Designing a nanobody against a GST N-terminal domain-containing protein

The starting design is a nanobody that rests its CDR2 and nearby framework against helices of a GST N-terminal domain-containing protein, while its CDR3 reaches across neighbouring loops. All structures and binding effects here are inferred by computation, not observed.

Target sequence: MGEVVNNMVKLFVTPSCPYCFTLKEFLKEHNIKFKEIDVSQNEKVKDELIKKTGKMEVPIVEIEGEIIVGFDKEKICKLLNIKE

Starting nanobody: QLQLVETGGGLVKPGGSLRLSCVVSGFTVSKSDMAWVRQAPGKELEWVSTILSPERSTYYEDSVRGRFTISTDNAKNTLYLQMSSLKPEDTAVYYCARIGGFQSFGKGYFDPWGQGTQVTVSS

Predicted complex (target, then binder):
Amino acid sequence: MGEVVNNMVKLFVTPSCPYCFTLKEFLKEHNIKFKEIDVSQNEKVKDELIKKTGKMEVPIVEIEGEIIVGFDKEKICKLLNIKE
Amino acid sequence: QLQLVETGGGLVKPGGSLRLSCVVSGFTVSKSDMAWVRQAPGKELEWVSTILSPERSTYYEDSVRGRFTISTDNAKNTLYLQMSSLKPEDTAVYYCARIGGFQSFGKGYFDPWGQGTQVTVSS
């Protein structure tokens, strides 16, 4: 079980986003490994996220290709099989 | 009219404790996602802690975990931050805020937030 899938969960954030920080700590609390991507200085990633989601919002969570916009705790828990 | 008023700041020595209070009117604290944020002189705004509704789960920035406790008193519609083991790097203006509205690329958003209360940790 060494290294768990490194890119299974991607978290798209900005430096000042309170739900981004909260979501990151929630994932850490449940031992979910994730790749954090700061979009504030990356126009290409912002454009891709807008095309995929139709929104200019963070956080965005990608779980095995599924995209969740915002800190939707219920949906995130369902996809990650987290029981709270 | 939505209003948040922070109190309880002050000058304290390293290792000391303070409890910050945030009295809220115009909306219900227990039905809102609430946060404490802080800003040190010449620095950007820093997230400190969040308490989520309705389950009241709490989350903390790494440097304050174990030292700070966010809580509410629903009867008084008040948010608290109990701070202990204070360090000079905790010196900042502390704001309480409701997390809400639009979280756009490039910045976070709080609506509303208070005037802040100064915490100074100095020997």

Numbering runs sequentially along each chain, without an antibody scheme. In the binder's framework, W47 lies against target P18, F21 and E25, and R65 forms a salt bridge with that same E25. Each trial changes the parent sequence, meaning the best nanobody so far.

1. Q: Binder L52 in CDR2 rests on target T22 and F71, and binder S104 in CDR3 grazes target T14, M56 and V58. Is L52R+S104M likely to improve, impair or maintain binding? A: It is predicted to impair binding and is dropped. No reliable pose emerges. Arginine may be too long and polar for leucine's site, but S104M could also be responsible.

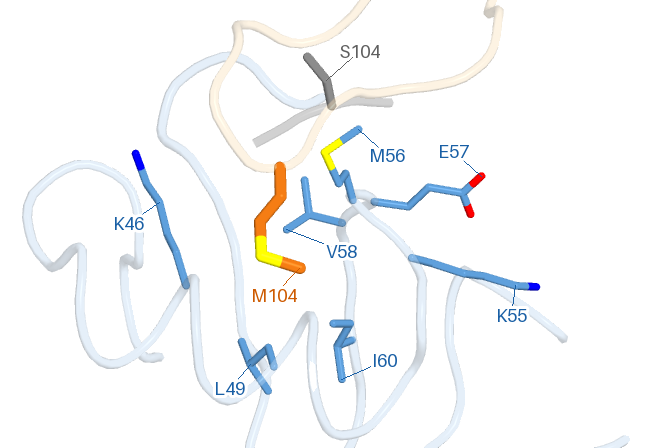
S104M near target M56, E57 and V58, with the old side chain gray, the new one orange and target residues blue. Here and below, any dashes link polar atoms that lie close in one sampled model; some don't hold up in repeat predictions, and the text doesn't count them.

2. Q: In CDR3, binder Q103 touches target Y19 and shares a backbone hydrogen bond with target V58, while binder G108 has no lasting contact. Would Q103L+G108Q outcompete the parent sequence? A: Plausibly not; they are predicted to be about evenly matched, so the parent stays. Leucine meets target C17 and V58 and keeps the bond, which needs no particular side chain. Glutamine reaches target S16 and P18. These gains may offset the lost Y19 contact.

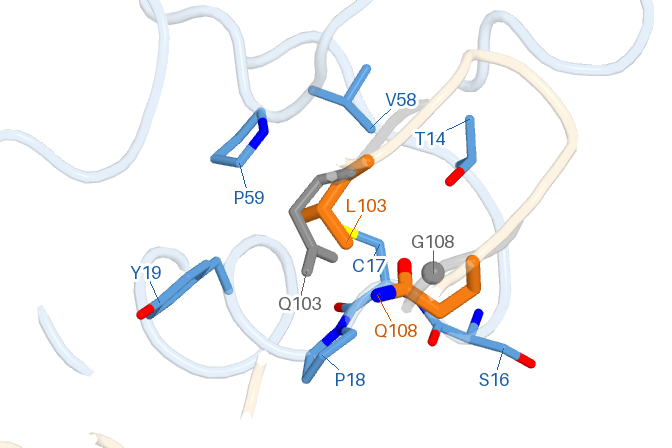
Q103L+G108Q with target S16, C17, P18, Y19 and V58.

3. Q: Binder Y59 in CDR2 lies along target helix residues T22, E25, F26 and E29 and hydrogen-bonds to target K73. Binder F105 in CDR3 nestles among target V39, K46, I50 and M56 to V58. What is expected of Y59V+F105D? A: Predicted binding is impaired, and the parent stays. The pose shifts: valine misses target E29 and K73, and aspartate only brushes target M56. Binder E55 loses its salt bridge to target K73, though binder R65 gains one to target E29. Weaker anchoring at K73 may contribute.

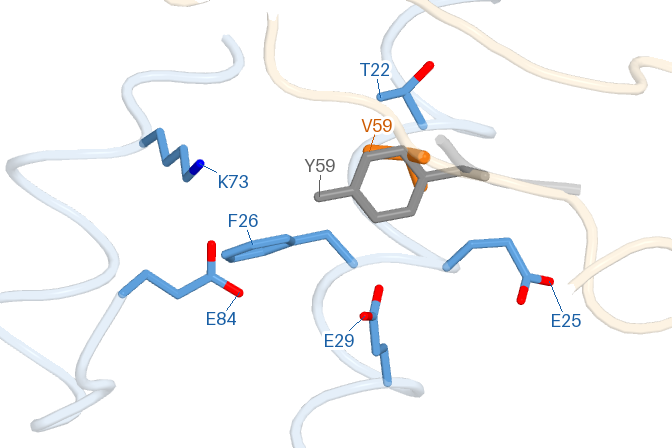
Y59V with target T22, E25, F26, E29 and K73.

4. Q: Binder Y59 bonds to target K73, binder I99 in CDR3 covers target P18 and Y19, and binder G108 sits free. Does Y59W+I99F+G108V improve, impair or maintain binding? A: It is predicted to impair binding severely and is discarded. No dependable pose shows why. All three side chains grow, so crowding is plausible.

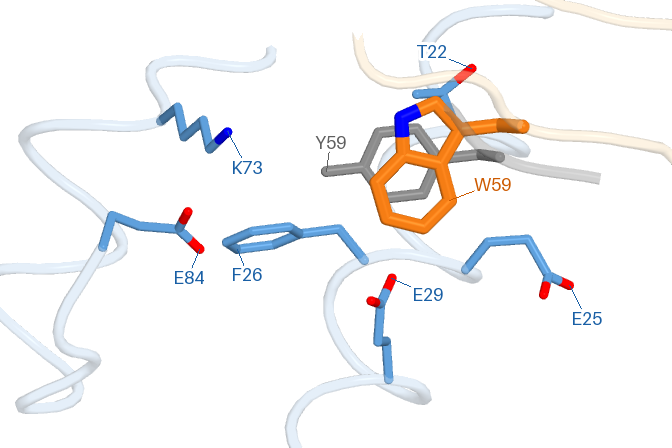
Y59W with target T22, E25, F26 and K73.

5. Q: With binder Y59 on the target helix, binder F105 against the target's M56 loop and binder G108 unengaged, would Y59F+F105Y+G108Y outcompete the parent sequence? A: No, it is expected to lose, and the parent stays. Binder F59 keeps the helix packing but lacks the hydroxyl that bonds to target K73. Binder Y105 retains only target M56, and binder Y108 finds no stable partner. The missing hydroxyl may matter, though its effect is not isolated.

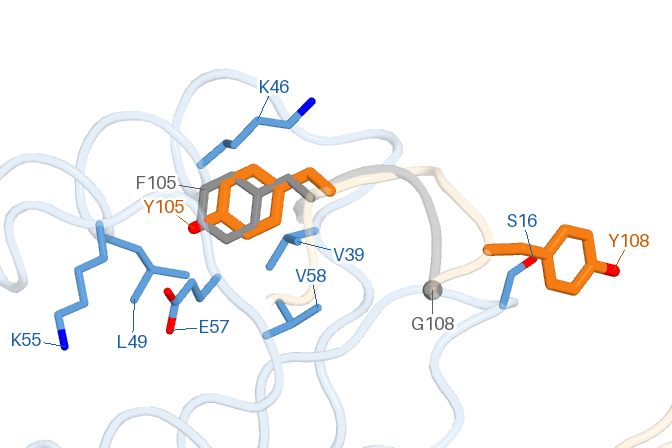
F105Y+G108Y with target S16, V39, K46, E57 and V58.

6. Q: Binder Y59 again reaches target K73, and binder F105 shares a backbone hydrogen bond with target M56. How should Y59I+F105D compare with the parent sequence? A: Modelled binding is poorer, so neither change is kept. Isoleucine touches target T22, E25 and F26, aspartate skims target M56, and binder W47 gains target T22. Like valine, isoleucine probably cannot replace tyrosine's reach and polar tip.

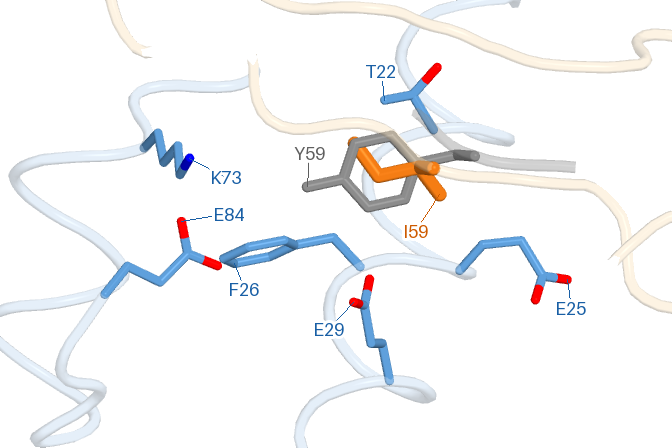
Y59I with target T22, E25, F26 and K73.

7. Q: Binder D33 in CDR1 touches and hydrogen-bonds to target Y19, while binder S104 lightly meets target T14, M56 and V58. Will D33G+S104D help, hurt or maintain binding? A: It is predicted to hurt, and the parent stays. The pose is uncertain. Glycine has no side chain to accept a hydrogen bond, which may explain part of the loss.

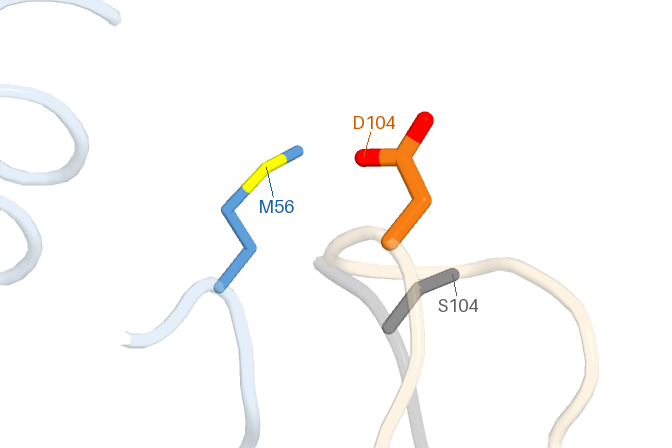
S104D beside target M56.

8. Q: Binder I99 leans on target P18 and Y19, and binder G108 holds nothing steadily. Would I99L+G108N outcompete the parent sequence? A: Yes, it is predicted to, and both changes carry forward. Leucine keeps the same partners, asparagine grazes target S16, and binder W47 adds target T22. Leucine's branching may fit the two rings better, but the contacts hardly explain the gain.

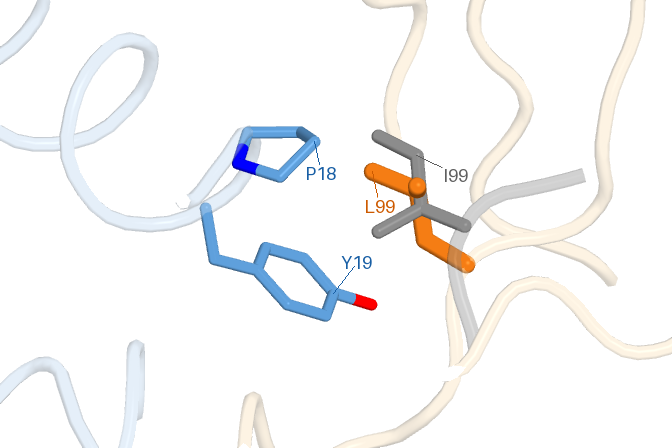
I99L with target P18 and Y19.

9. Q: Binder D33 bonds to target Y19, binder L52 meets target T22 and F71, and binder F102 in CDR3 now covers target E57, V69 and G70. What is expected of D33R+L52Y+F102V? A: Predicted binding is greatly impaired, so the parent stays. No trustworthy pose results. Reversed charge, extra bulk in CDR2 and a missing ring could each contribute.

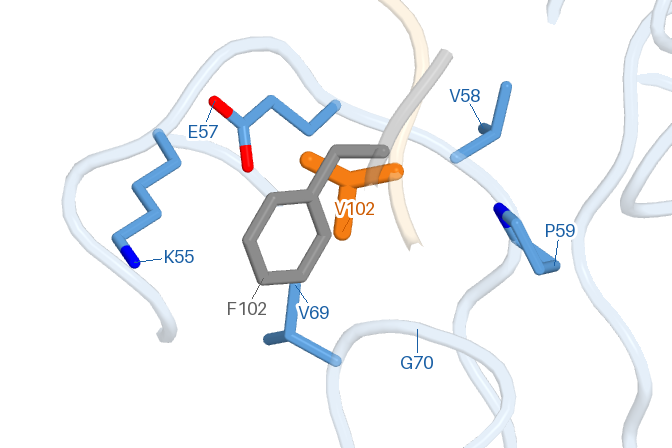
F102V with target E57, V69 and G70.

10. Q: Binder D33 and the backbone of binder G100 in CDR3 both hydrogen-bond to target Y19. Does D33N+G100D improve, impair or maintain binding? A: It is expected to impair binding and is dropped. Asparagine preserves its bond and packing, whereas the new aspartate only skims Y19. A neutral amide may be a weaker acceptor, or charge at binder position 100 may be unwelcome.

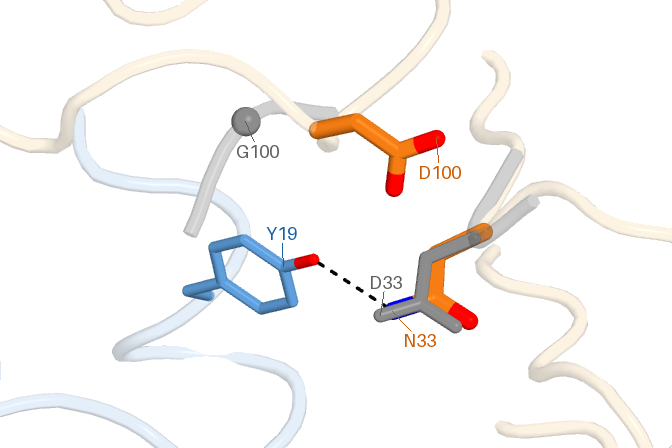
D33N+G100D around target Y19.

11. Q: Binder L52 sits on target T22 and F71, and binder F102 on target E57, V69 and G70. Would L52Y+F102H beat the parent sequence? A: No, it is predicted to lose by a wide margin and is discarded. Tyrosine trades target T22 for Y19 while keeping F71. Histidine hydrogen-bonds to target E57 but leaves V69 and G70. A new bond apparently cannot make up for a bulkier CDR2 residue, a less hydrophobic CDR3 ring, or both.

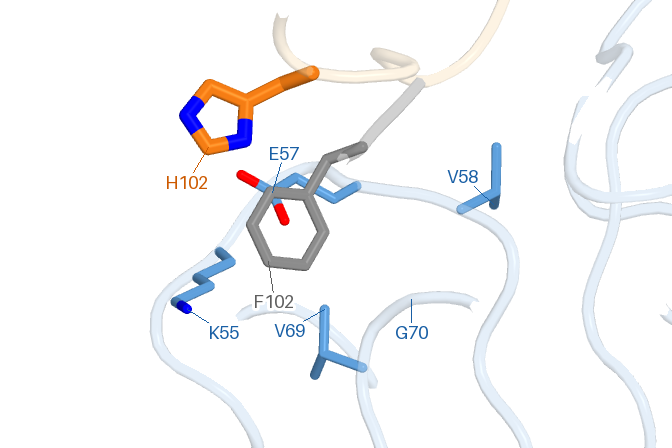
F102H with target E57, V69 and G70.

12. Q: Binder T50 in CDR2 touches and hydrogen-bonds to target T22, and binder F105 sits among target V39, K46, I50 and the M56 loop. How should T50Y+F105L fare? A: Computed binding is much worse, and the parent stays. There is no reliable pose, but tyrosine may not fit where the small threonine meets the helix.

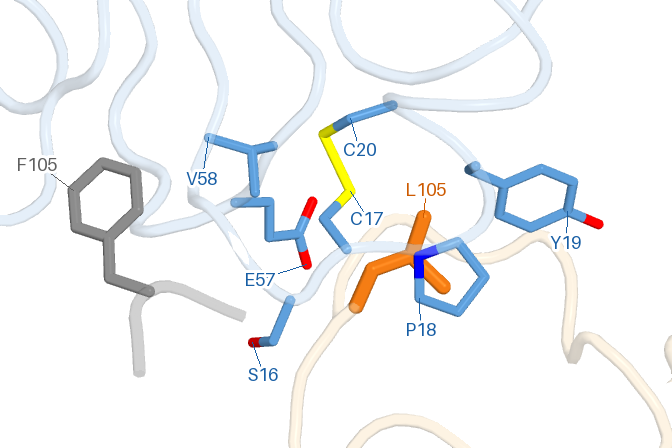
F105L, with the variant laid onto the earlier design's pose, near target C17, P18, Y19 and V58.

13. Q: Binder E55 in CDR2 pairs with target K73, binder G100 bonds to target Y19, and binder F110 in CDR3 rests on target P18. Does E55D+G100S+F110L improve, impair or maintain binding? A: It is predicted to improve binding, and all three changes carry forward. Aspartate keeps the salt bridge, despite lying near the negative target E84. Serine merely grazes Y19, leucine still covers P18, and binder Y59 regains contact with target E29. Smaller side chains at binder positions 55 and 110 may seat better, though the contacts offer no clear cause.

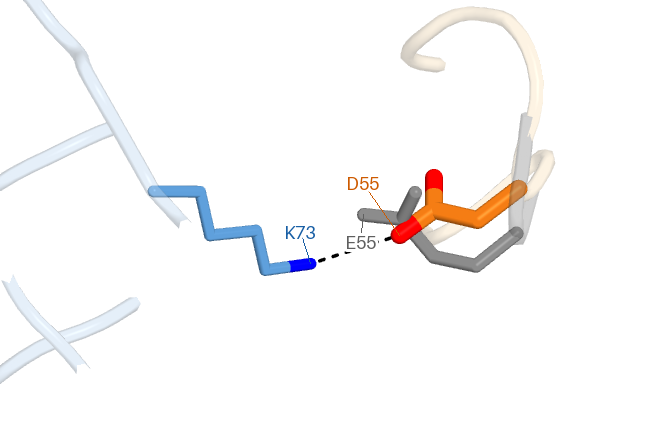
E55D beside target K73.

14. Q: Binder S100 brushes target Y19, and binder L110 covers target P18. Would S100W+L110V outcompete the parent sequence? A: No, it is expected to lose, so the parent stays. Tryptophan still only brushes Y19, and valine lets go of P18. Binder Y59, Q103 and Y109 lose interactions with target E29, Y19 and T14, respectively. Valine is probably too short, and tryptophan may disturb the loop.

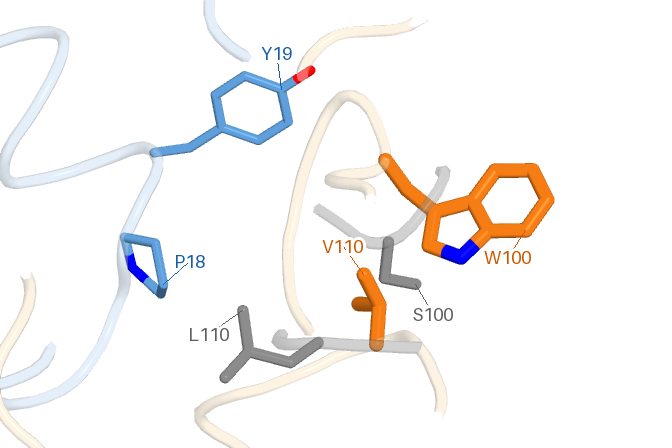
S100W+L110V with target P18 and Y19.

15. Q: Binder D33 and S100 both meet target Y19, while binder Y59 links the target helix and target K73. What is expected of D33K+Y59N+S100D? A: Predicted binding is far poorer, and the changes are dropped. The pose is unresolved. Lysine cannot accept aspartate's hydrogen bond and asparagine lacks tyrosine's ring, so both anchors may fail together.

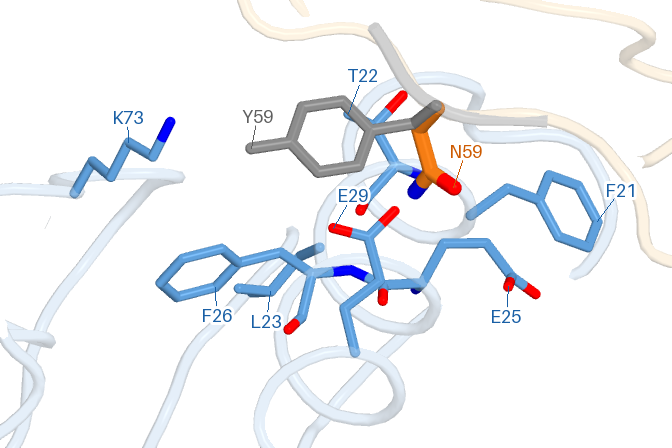
Y59N, with the variant laid onto the earlier design's pose, near target T22, E25, F26 and K73.

16. Q: Binder P54 in CDR2 has no stable contact, while binder F105 lies against target V39, K46, I50 and M56 to V58. Does P54K+F105H improve, impair or maintain binding? A: It is predicted to improve binding, and both changes are kept. Lysine just reaches target E74, histidine has no lasting contact, and binder L52 leaves target T22. Attraction to the acidic E74 may help, but the contacts do not explain the gain. The packing of binder F105 seems dispensable, so its loss alone is a doubtful explanation for earlier setbacks.

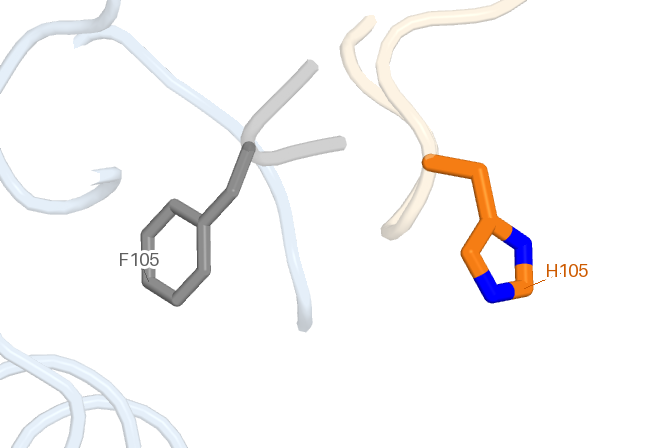
F105H, with the old binder laid onto the new pose and no target residue close enough to draw.

The best design carries P54K+E55D+I99L+G100S+F105H+G108N+F110L. It is predicted to bind far better than the start, with a confidently modelled interface.

Final nanobody: QLQLVETGGGLVKPGGSLRLSCVVSGFTVSKSDMAWVRQAPGKELEWVSTILSKDRSTYYEDSVRGRFTISTDNAKNTLYLQMSSLKPEDTAVYYCARLSGFQSHGKNYLDPWGQGTQVTVSS

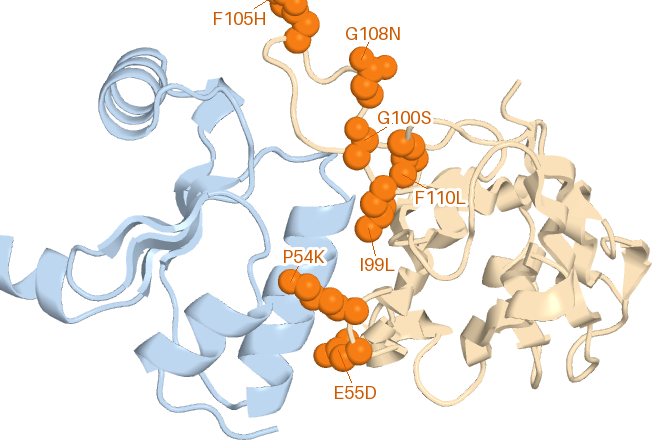
The final complex, with the target pale blue, the binder pale orange and side chains that differ from the start as orange spheres.

The predictions favor a binder that surrounds target P18 and Y19. Binder D33 supplies a charged hydrogen-bond acceptor, leucines at 99 and 110 supply hydrophobic cover, and binder Y109 lies along target S16 to P18 while bonding to target T14. Nearby, binder F102 sets a nonpolar ring against target M56 and E57.

Along the helices, they favor aromatic binder W47 and Y59, a small hydroxyl residue at binder position 50 for target T22, and binder L52 against target F71. Target K73 takes an acid at binder position 55 and hydrogen bonds from binder S57 and Y59, while target E25 pairs with binder R65.

The predictions discourage replacing binder D33, Y59 or F102, enlarging positions 50, 52 or 104, placing aspartate or tryptophan at 100, and shortening 110 to valine. Because every trial combines changes, each of these preferences remains an inference.